Target, the copper chaperone NosL from Flavobacteriaceae: MKYTSILLISLLILGGCKIDSDPINYGSDACHYCSMTIVDKQHATEYVTDTGKAFKFDAIECMMNDLKDTNDTKIALFLVNDFENPGQLINGTKATYLISKNITSPMGGNLSAFENRAAADSVQSELQGELFTWEELKKRLTNQ

Starting nanobody, numbered sequentially: EVQLVESGGGLVQAGGSLRLSCVASGITLDGSNMAWYRQPPGNERDWVATIIGSVPFYADSVKGRFTVSRDNAKNTLYLQMNSLEPEDTATYYCWDNSHRIWGQGTLVTVSS

Modelled complex:
Amino acid sequence: MKYTSILLISLLILGGCKIDSDPINYGSDACHYCSMTIVDKQHATEYVTDTGKAFKFDAIECMMNDLKDTNDTKIALFLVNDFENPGQLINGTKATYLISKNITSPMGGNLSAFENRAAADSVQSELQGELFTWEELKKRLTNQ
Amino acid sequence: EVQLVESGGGLVQAGGSLRLSCVASGITLDGSNMAWYRQPPGNERDWVATIIGSVPFYADSVKGRFTVSRDNAKNTLYLQMNSLEPEDTATYYCWDNSHRIWGQGTLVTVSS
Repeated sequence: MKYTSILLISLLILGGCKIDSDPINYGSDACHYCSMTIVDKQHATEYVTDTGKAFKFDAIECMMNDLKDTNDTKIALFLVNDFENPGQLINGTKATYLISKNITSPMGGNLSAFENRAAADSVQSELQGELFTWEELKKRLTNQ
Repeated sequence: EVQLVESGGGLVQAGGSLRLSCVASGITLDGSNMAWYRQPPGNERDWVATIIGSVPFYADSVKGRFTVSRDNAKNTLYLQMNSLEPEDTATYYCWDNSHRIWGQGTLVTVSS
């Protein structure tokens, strides 16, 4: 019975490898969509496929444009920088998004992401713009 | 040619202050997204502060000690650094997000 329990644990470990982000090397990694060097920590993004392959972008709009041609049912992680705590990637599907022409983004989509709605509301009150959930943003950008 | 040139770095004792300047040439600062980054020795370049128009944003590690500002008439971005700590030792870079250019950097060394 002890060997049976060890085998189950070993099988779970072997069959359950965790899909994780790949660190973005700012100043050296290139955006998968536009080929520019990724330098802006407030706007950089990443998605990771269900096989663990990471694709990195210098802006939210770059990632979203790349996803138009990608079967996103094979994407395990959508990761964005929190505009107010950059360098820490957060779950993009739970983030609040702001489109504001007063916040220039690397590729001109003027998209910023925030970990919670209250943070996004505060920035919107100062810099104007329109707030979106992940699903609202996807719908807006797909219907362009 | 578009350039950003930082100055004002140097050696300072802990608790001291420095003011960094970043002068833009070849462009006019027009309220665009400007930022300060720093690269500690042997480490990655880290975000310090951003200013958009007159609205500043700060990394938690510098809030209350650092102030970012700009003078559009002088085409200059500033970083006022107070209550400096040895952990603030880094090369400080000016970044213009609209034109995607870095300055050359200015070294700040904070001795204990």

Every structure and binding outcome here is a computational prediction, and none has been measured.

## Candidate 1: position 57

Q: What does F57Y, in the nanobody's CDR2, do?

A: Predicted affinity falls. The change adds a hydroxyl to the ring, but neither version settles reliably against NosL, so contacts cannot explain the drop. The starting design remains the parent sequence.

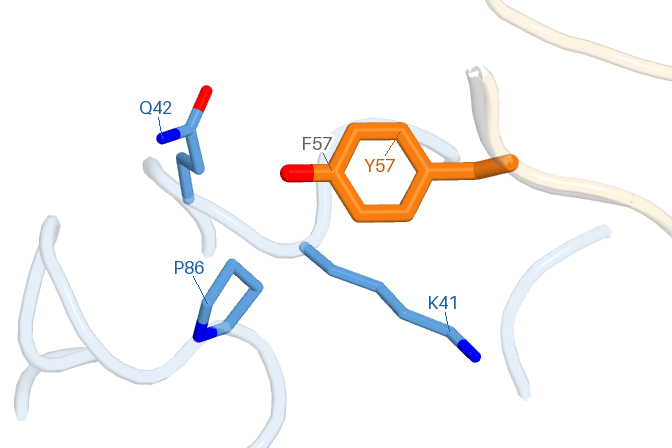
F57Y near target K41, Q42 and P86, with the old binder overlaid on the new pose (old side chain gray, new orange, target blue). The close-ups each come from a single predicted structure, whose polar contacts are dashed; only those that persist from model to model count as bonds in the text.

## Candidate 2: position 57 again

Q: What if F57A removes the ring?

A: The candidate is expected to be a weaker binder. Alanine offers less hydrophobic surface, though again there is no trustworthy pose to interpret. F57 stays.

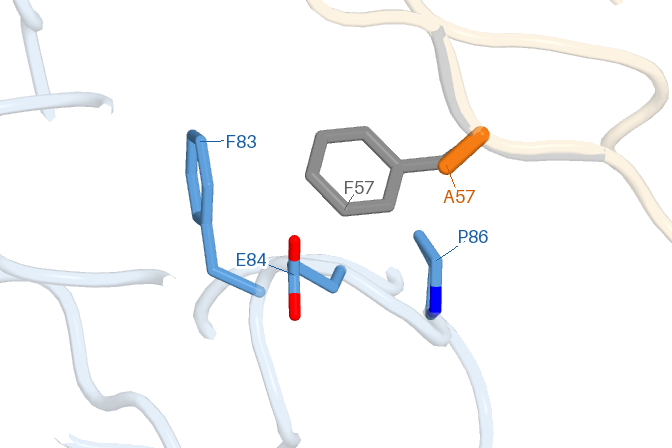
F57A near target F83, E84 and P86, with the old binder overlaid on the new pose.

## Candidate 3: position 52

Q: How does I52Y, also in CDR2, fare?

A: Predicted affinity rises sharply, and a well-defined complex appears. The tyrosine hydrogen-bonds to the target's Q42 and rests against its Q42, H43, F83, I103 and L127. A broad ring with a polar tip plausibly suits this mix of greasy and polar neighbours. This becomes the parent sequence.

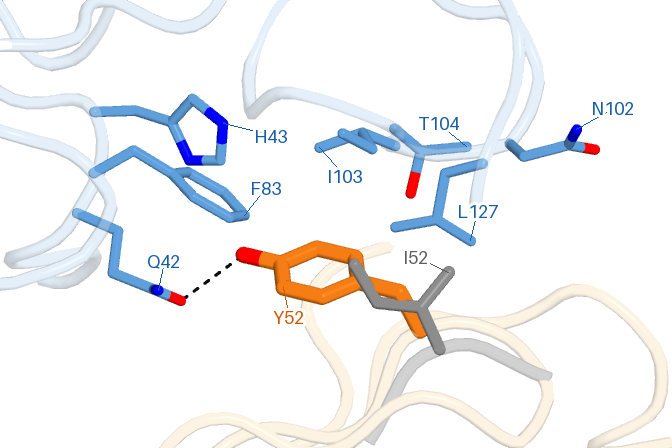
I52Y among target Q42, H43, F83, I103 and L127.

## Candidate 4: position 97

Q: What happens with N97K in CDR3?

A: It is expected to be a stronger binder. The asparagine only grazed the target's D40 and T104 to P106, whereas the longer, positively charged lysine forms a salt bridge with D40, the likely source of the gain. Binder W95 also comes to rest on D40, while binder Y37 loses a hydrogen bond to the backbone of target V39. K97 is carried forward.

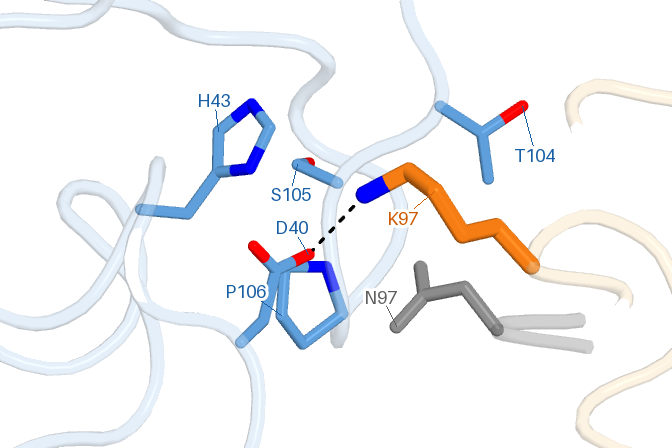
N97K beside target D40, H43, T104 and P106.

## Candidate 5: back to 52

Q: Can Y52N supply a smaller polar group?

A: Predicted affinity falls steeply, and the pose becomes uncertain. Asparagine can hydrogen-bond, but it is probably too short and polar to replace tyrosine's packing against the target's F83, I103 and L127. Y52 stays.

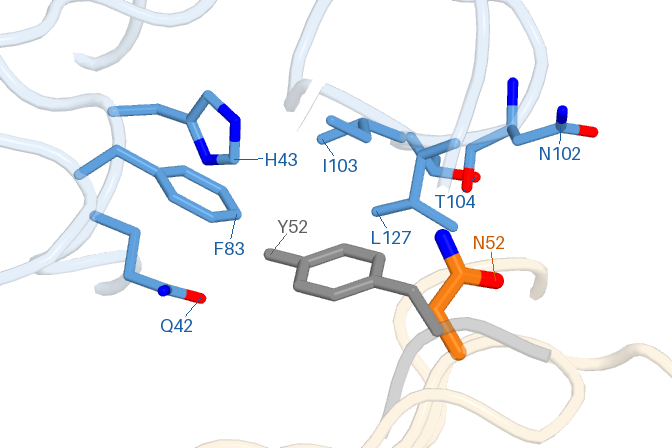
Y52N overlaid on the earlier pose, near target Q42, F83, I103 and L127.

## Candidate 6: position 98

Q: What about a second CDR3 lysine, S98K?

A: A weaker binder is expected. The serine brushed the target's T104, and the lysine finds no lasting partner, although binder K97 gains a hydrogen bond to the T104 backbone. The extra charge may have little to offer beside a neutral threonine. The parent sequence stands.

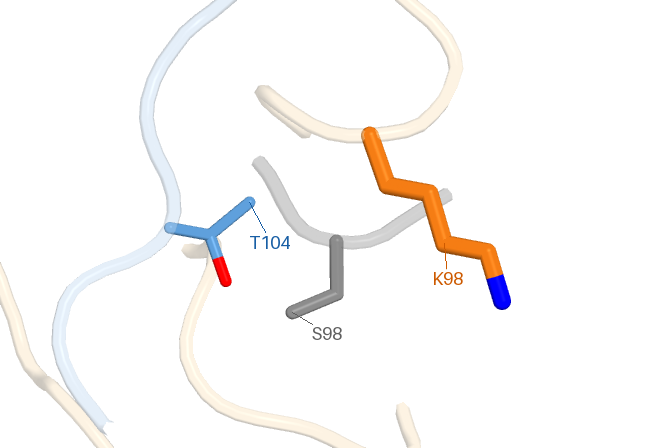
S98K next to target T104.

## Candidate 7: positions 50, 98 and 100

Q: How do T50H in CDR2 and S98Y and R100F in CDR3 work together?

A: Predicted affinity falls a long way. H50 keeps threonine's hydrogen bond to target Q42 and adds packing there, while Y98 leans on target T104. F100 touches target V39 but cannot make arginine's hydrogen bond to the target's P106 backbone. Binder W47 also loses its packing on Q42, though binder N33 and K97 gain hydrogen bonds. With gains and losses mixed, no single change can be blamed, and none is kept.

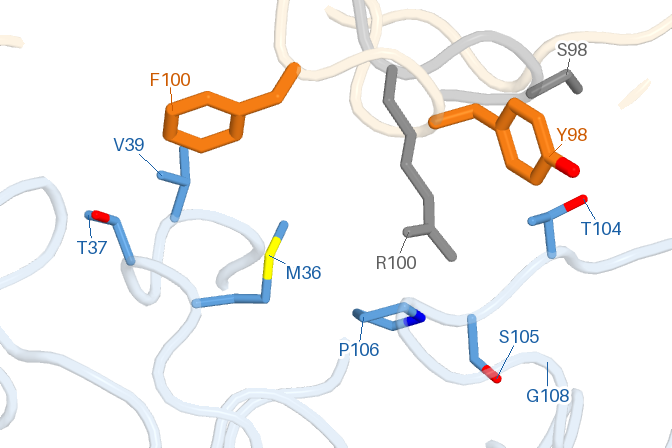
S98Y and R100F near target V39, T104 and P106.

## Candidate 8: back to 97

Q: Is K97R an even swap?

A: This is expected to be a much weaker binder. The pose that held lysine's salt bridge to target D40 gives way to an unreliable one. Both residues are positive, so arginine's broader, flat tip may fit the site poorly. K97 remains.

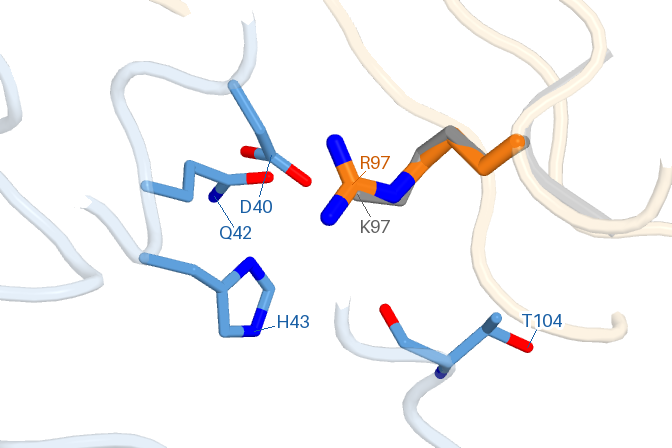
K97R overlaid on the earlier pose, near target D40, Q42, H43 and T104.

## Candidate 9: position 100

Q: What about the reverse exchange, R100K?

A: Predicted affinity holds about steady. Lysine preserves the hydrogen bond to the target's P106 backbone and adds some packing on that proline. Either long donor seems able to reach the carbonyl. The parent sequence keeps R100.

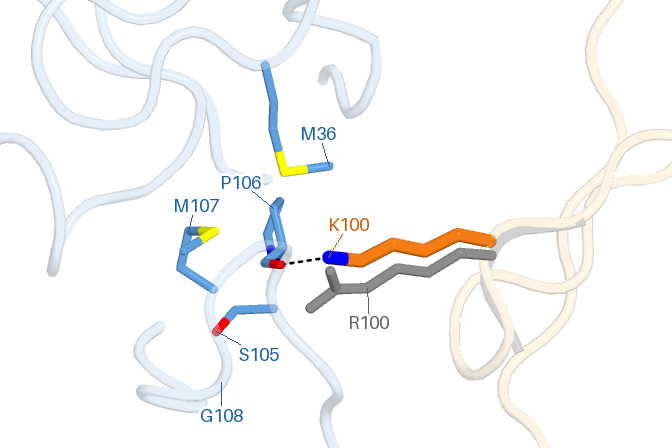
R100K near target M36, P106 and M107.

## Candidate 10: positions 33 and 97

Q: What comes of pairing N33Q, in CDR1, with K97R?

A: Predicted affinity falls heavily. In the parent sequence, N33 hydrogen-bonds to target T104 and K97 pairs with target D40, but the candidate has no dependable pose. K97R did the same alone, so this says little about glutamine. Both changes are dropped.

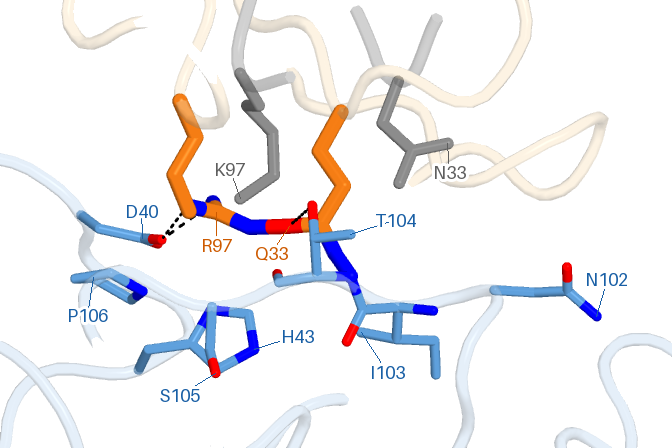
N33Q and K97R near target D40, N102 and T104.

## Candidate 11: leucine at 52

Q: How does the purely hydrophobic Y52L compare?

A: A far weaker binder is expected, with no convincing placement on NosL. Leucine cannot hydrogen-bond to target Q42, and by itself it may cover too little of the target's F83, I103 and L127 patch. Y52 is retained.

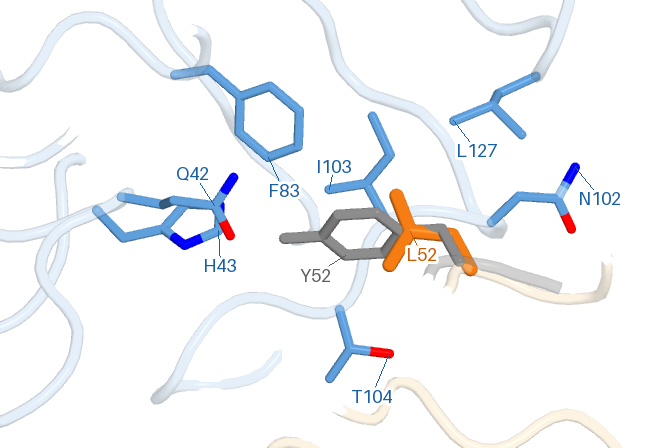
Y52L among target Q42, F83, I103 and L127.

## Candidate 12: positions 55 and 98

Q: What do V55L in CDR2 and S98N in CDR3 do?

A: Predicted affinity rises. Like the valine, L55 lies against E126 and L127 on a target helix, now with one more carbon to bury. N98 turns serine's glancing contact with target T104 into a hydrogen bond. Elsewhere, binder Y37 shifts its backbone hydrogen bond from target K41 to V39, while binder T50 loses its bond to target Q42 and F57 leaves target V123. Either change could be responsible, and both enter the parent sequence.

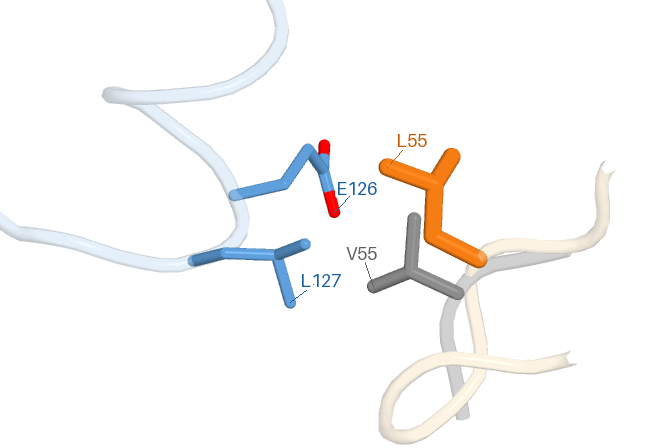
V55L against target E126 and L127.

## Candidate 13: positions 50 and 52

Q: What happens when T50K accompanies Y52L?

A: The candidate is expected to bind much more weakly, and its pose is unresolved. T50 only skimmed target Q42, whereas Y52 bonded to it and covered the hydrophobic patch. Y52L was already costly alone, and lysine evidently does not compensate. Neither is adopted.

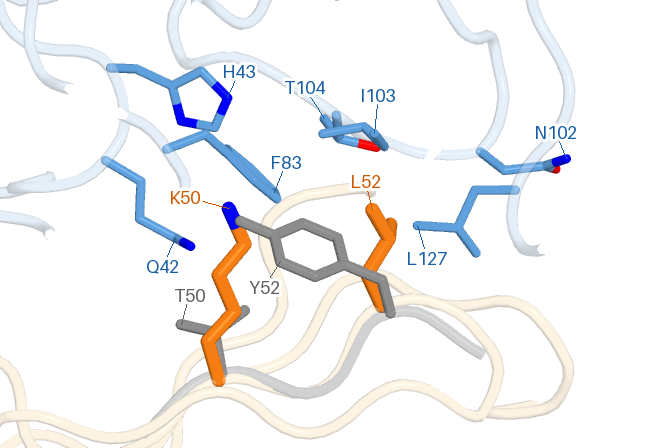
T50K and Y52L overlaid on the earlier pose, near target Q42, F83, I103 and L127.

## Candidate 14: positions 33 and 55

Q: How do N33Q and L55I fare together?

A: Predicted affinity falls sharply. Q33 keeps asparagine's hydrogen bonds to the target's N102 backbone and T104, and adds a backbone bond and packing. I55 still touches target E126 and L127. Farther off, binder D46 loses its salt bridge to target K41, and binder Y37 and E44 lose packing. The longer glutamine may shift the whole nanobody, but the local contacts do not explain the result. The parent sequence is unchanged.

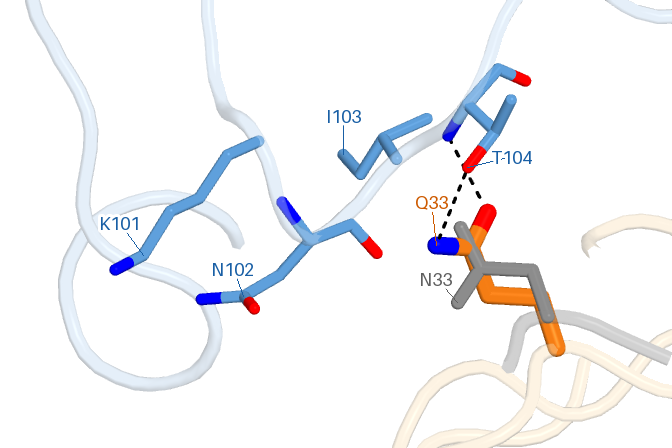
N33Q beside target N102, I103 and T104.

## Candidate 15: positions 52 to 54

Q: What if CDR2 takes Y52I, G53L and S54K at once?

A: A stronger binder is expected. I52 gives up tyrosine's hydrogen bond to target Q42 and packs against the target's F83, N102 and L127. L53 reaches N102 and L127 too, where glycine made no stable contact. K54, like the serine, has no consistent partner. Two adjacent hydrophobic side chains may share the work of one ring, though no change is tested separately. All three are carried forward.

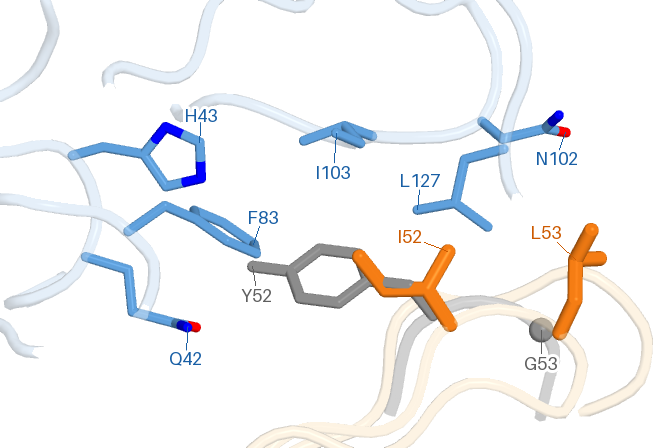
Y52I and G53L near target Q42, F83, N102 and L127.

## Candidate 16: position 55

Q: What does L55I do on its own?

A: Predicted affinity is essentially unchanged. Both isomers pack on target E126 and L127, and binder F57 picks up a contact with L127 as L53 loses one. This tolerance points toward N33Q as the problem in candidate 14, although the parent sequence differed there. L55 stays.

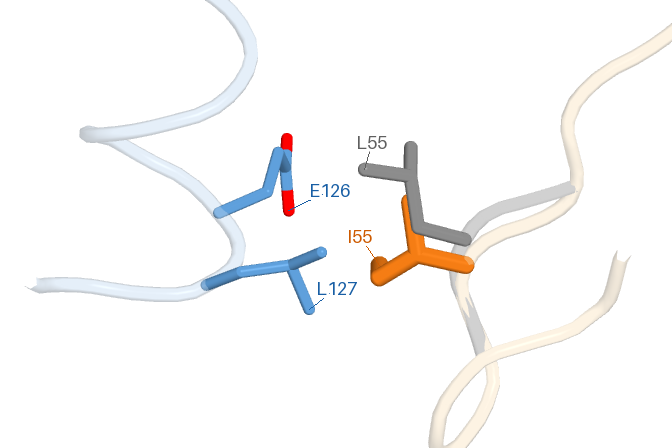
L55I against target E126 and L127.

## What NosL wants from a binder

The best design is candidate 15: EVQLVESGGGLVQAGGSLRLSCVASGITLDGSNMAWYRQPPGNERDWVATIILKLPFYADSVKGRFTVSRDNAKNTLYLQMNSLEPEDTATYYCWDKNHRIWGQGTLVTVSS

It differs from the start by G53L, S54K, V55L, N97K and S98N, with position 52 back at isoleucine. It has a confidently modelled interface and is expected to be a far stronger binder.

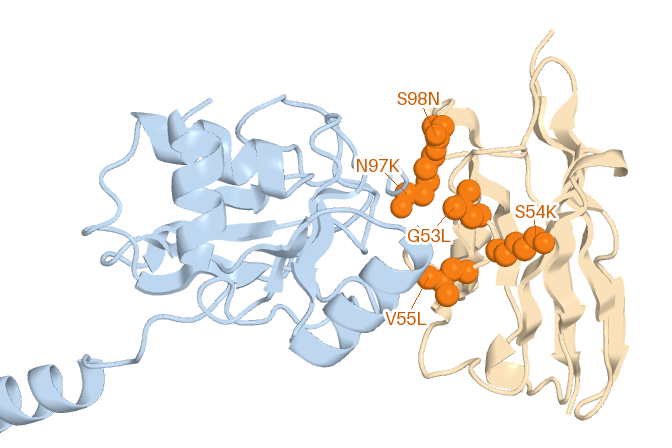
The final complex, with NosL pale blue, the nanobody pale orange and side chains that differ from the start as orange spheres.

The predictions favor hydrophobic CDR2 coverage of the target's F83 and L127, from either Y52 or I52 with L53 beside it. Leucine or isoleucine at binder position 55 continues along the helix, and F57 meets target F83, E84 and V123.

On the polar side, they favor lysine at 97 for target D40, asparagines at 33 and 98 for the loop around target T104, and arginine or lysine at 100 for the target's P106 backbone. In the final model, framework E44 and D46 pair with target K41, while binder W47 and T50 engage target Q42.

The predictions discourage arginine at 97, lysine at 98, asparagine or leucine at 52 beside G53, and, more tentatively, glutamine at 33 and tyrosine or alanine at 57. They also suggest checking even conservative changes, since the same charge or a few extra contacts need not preserve predicted affinity.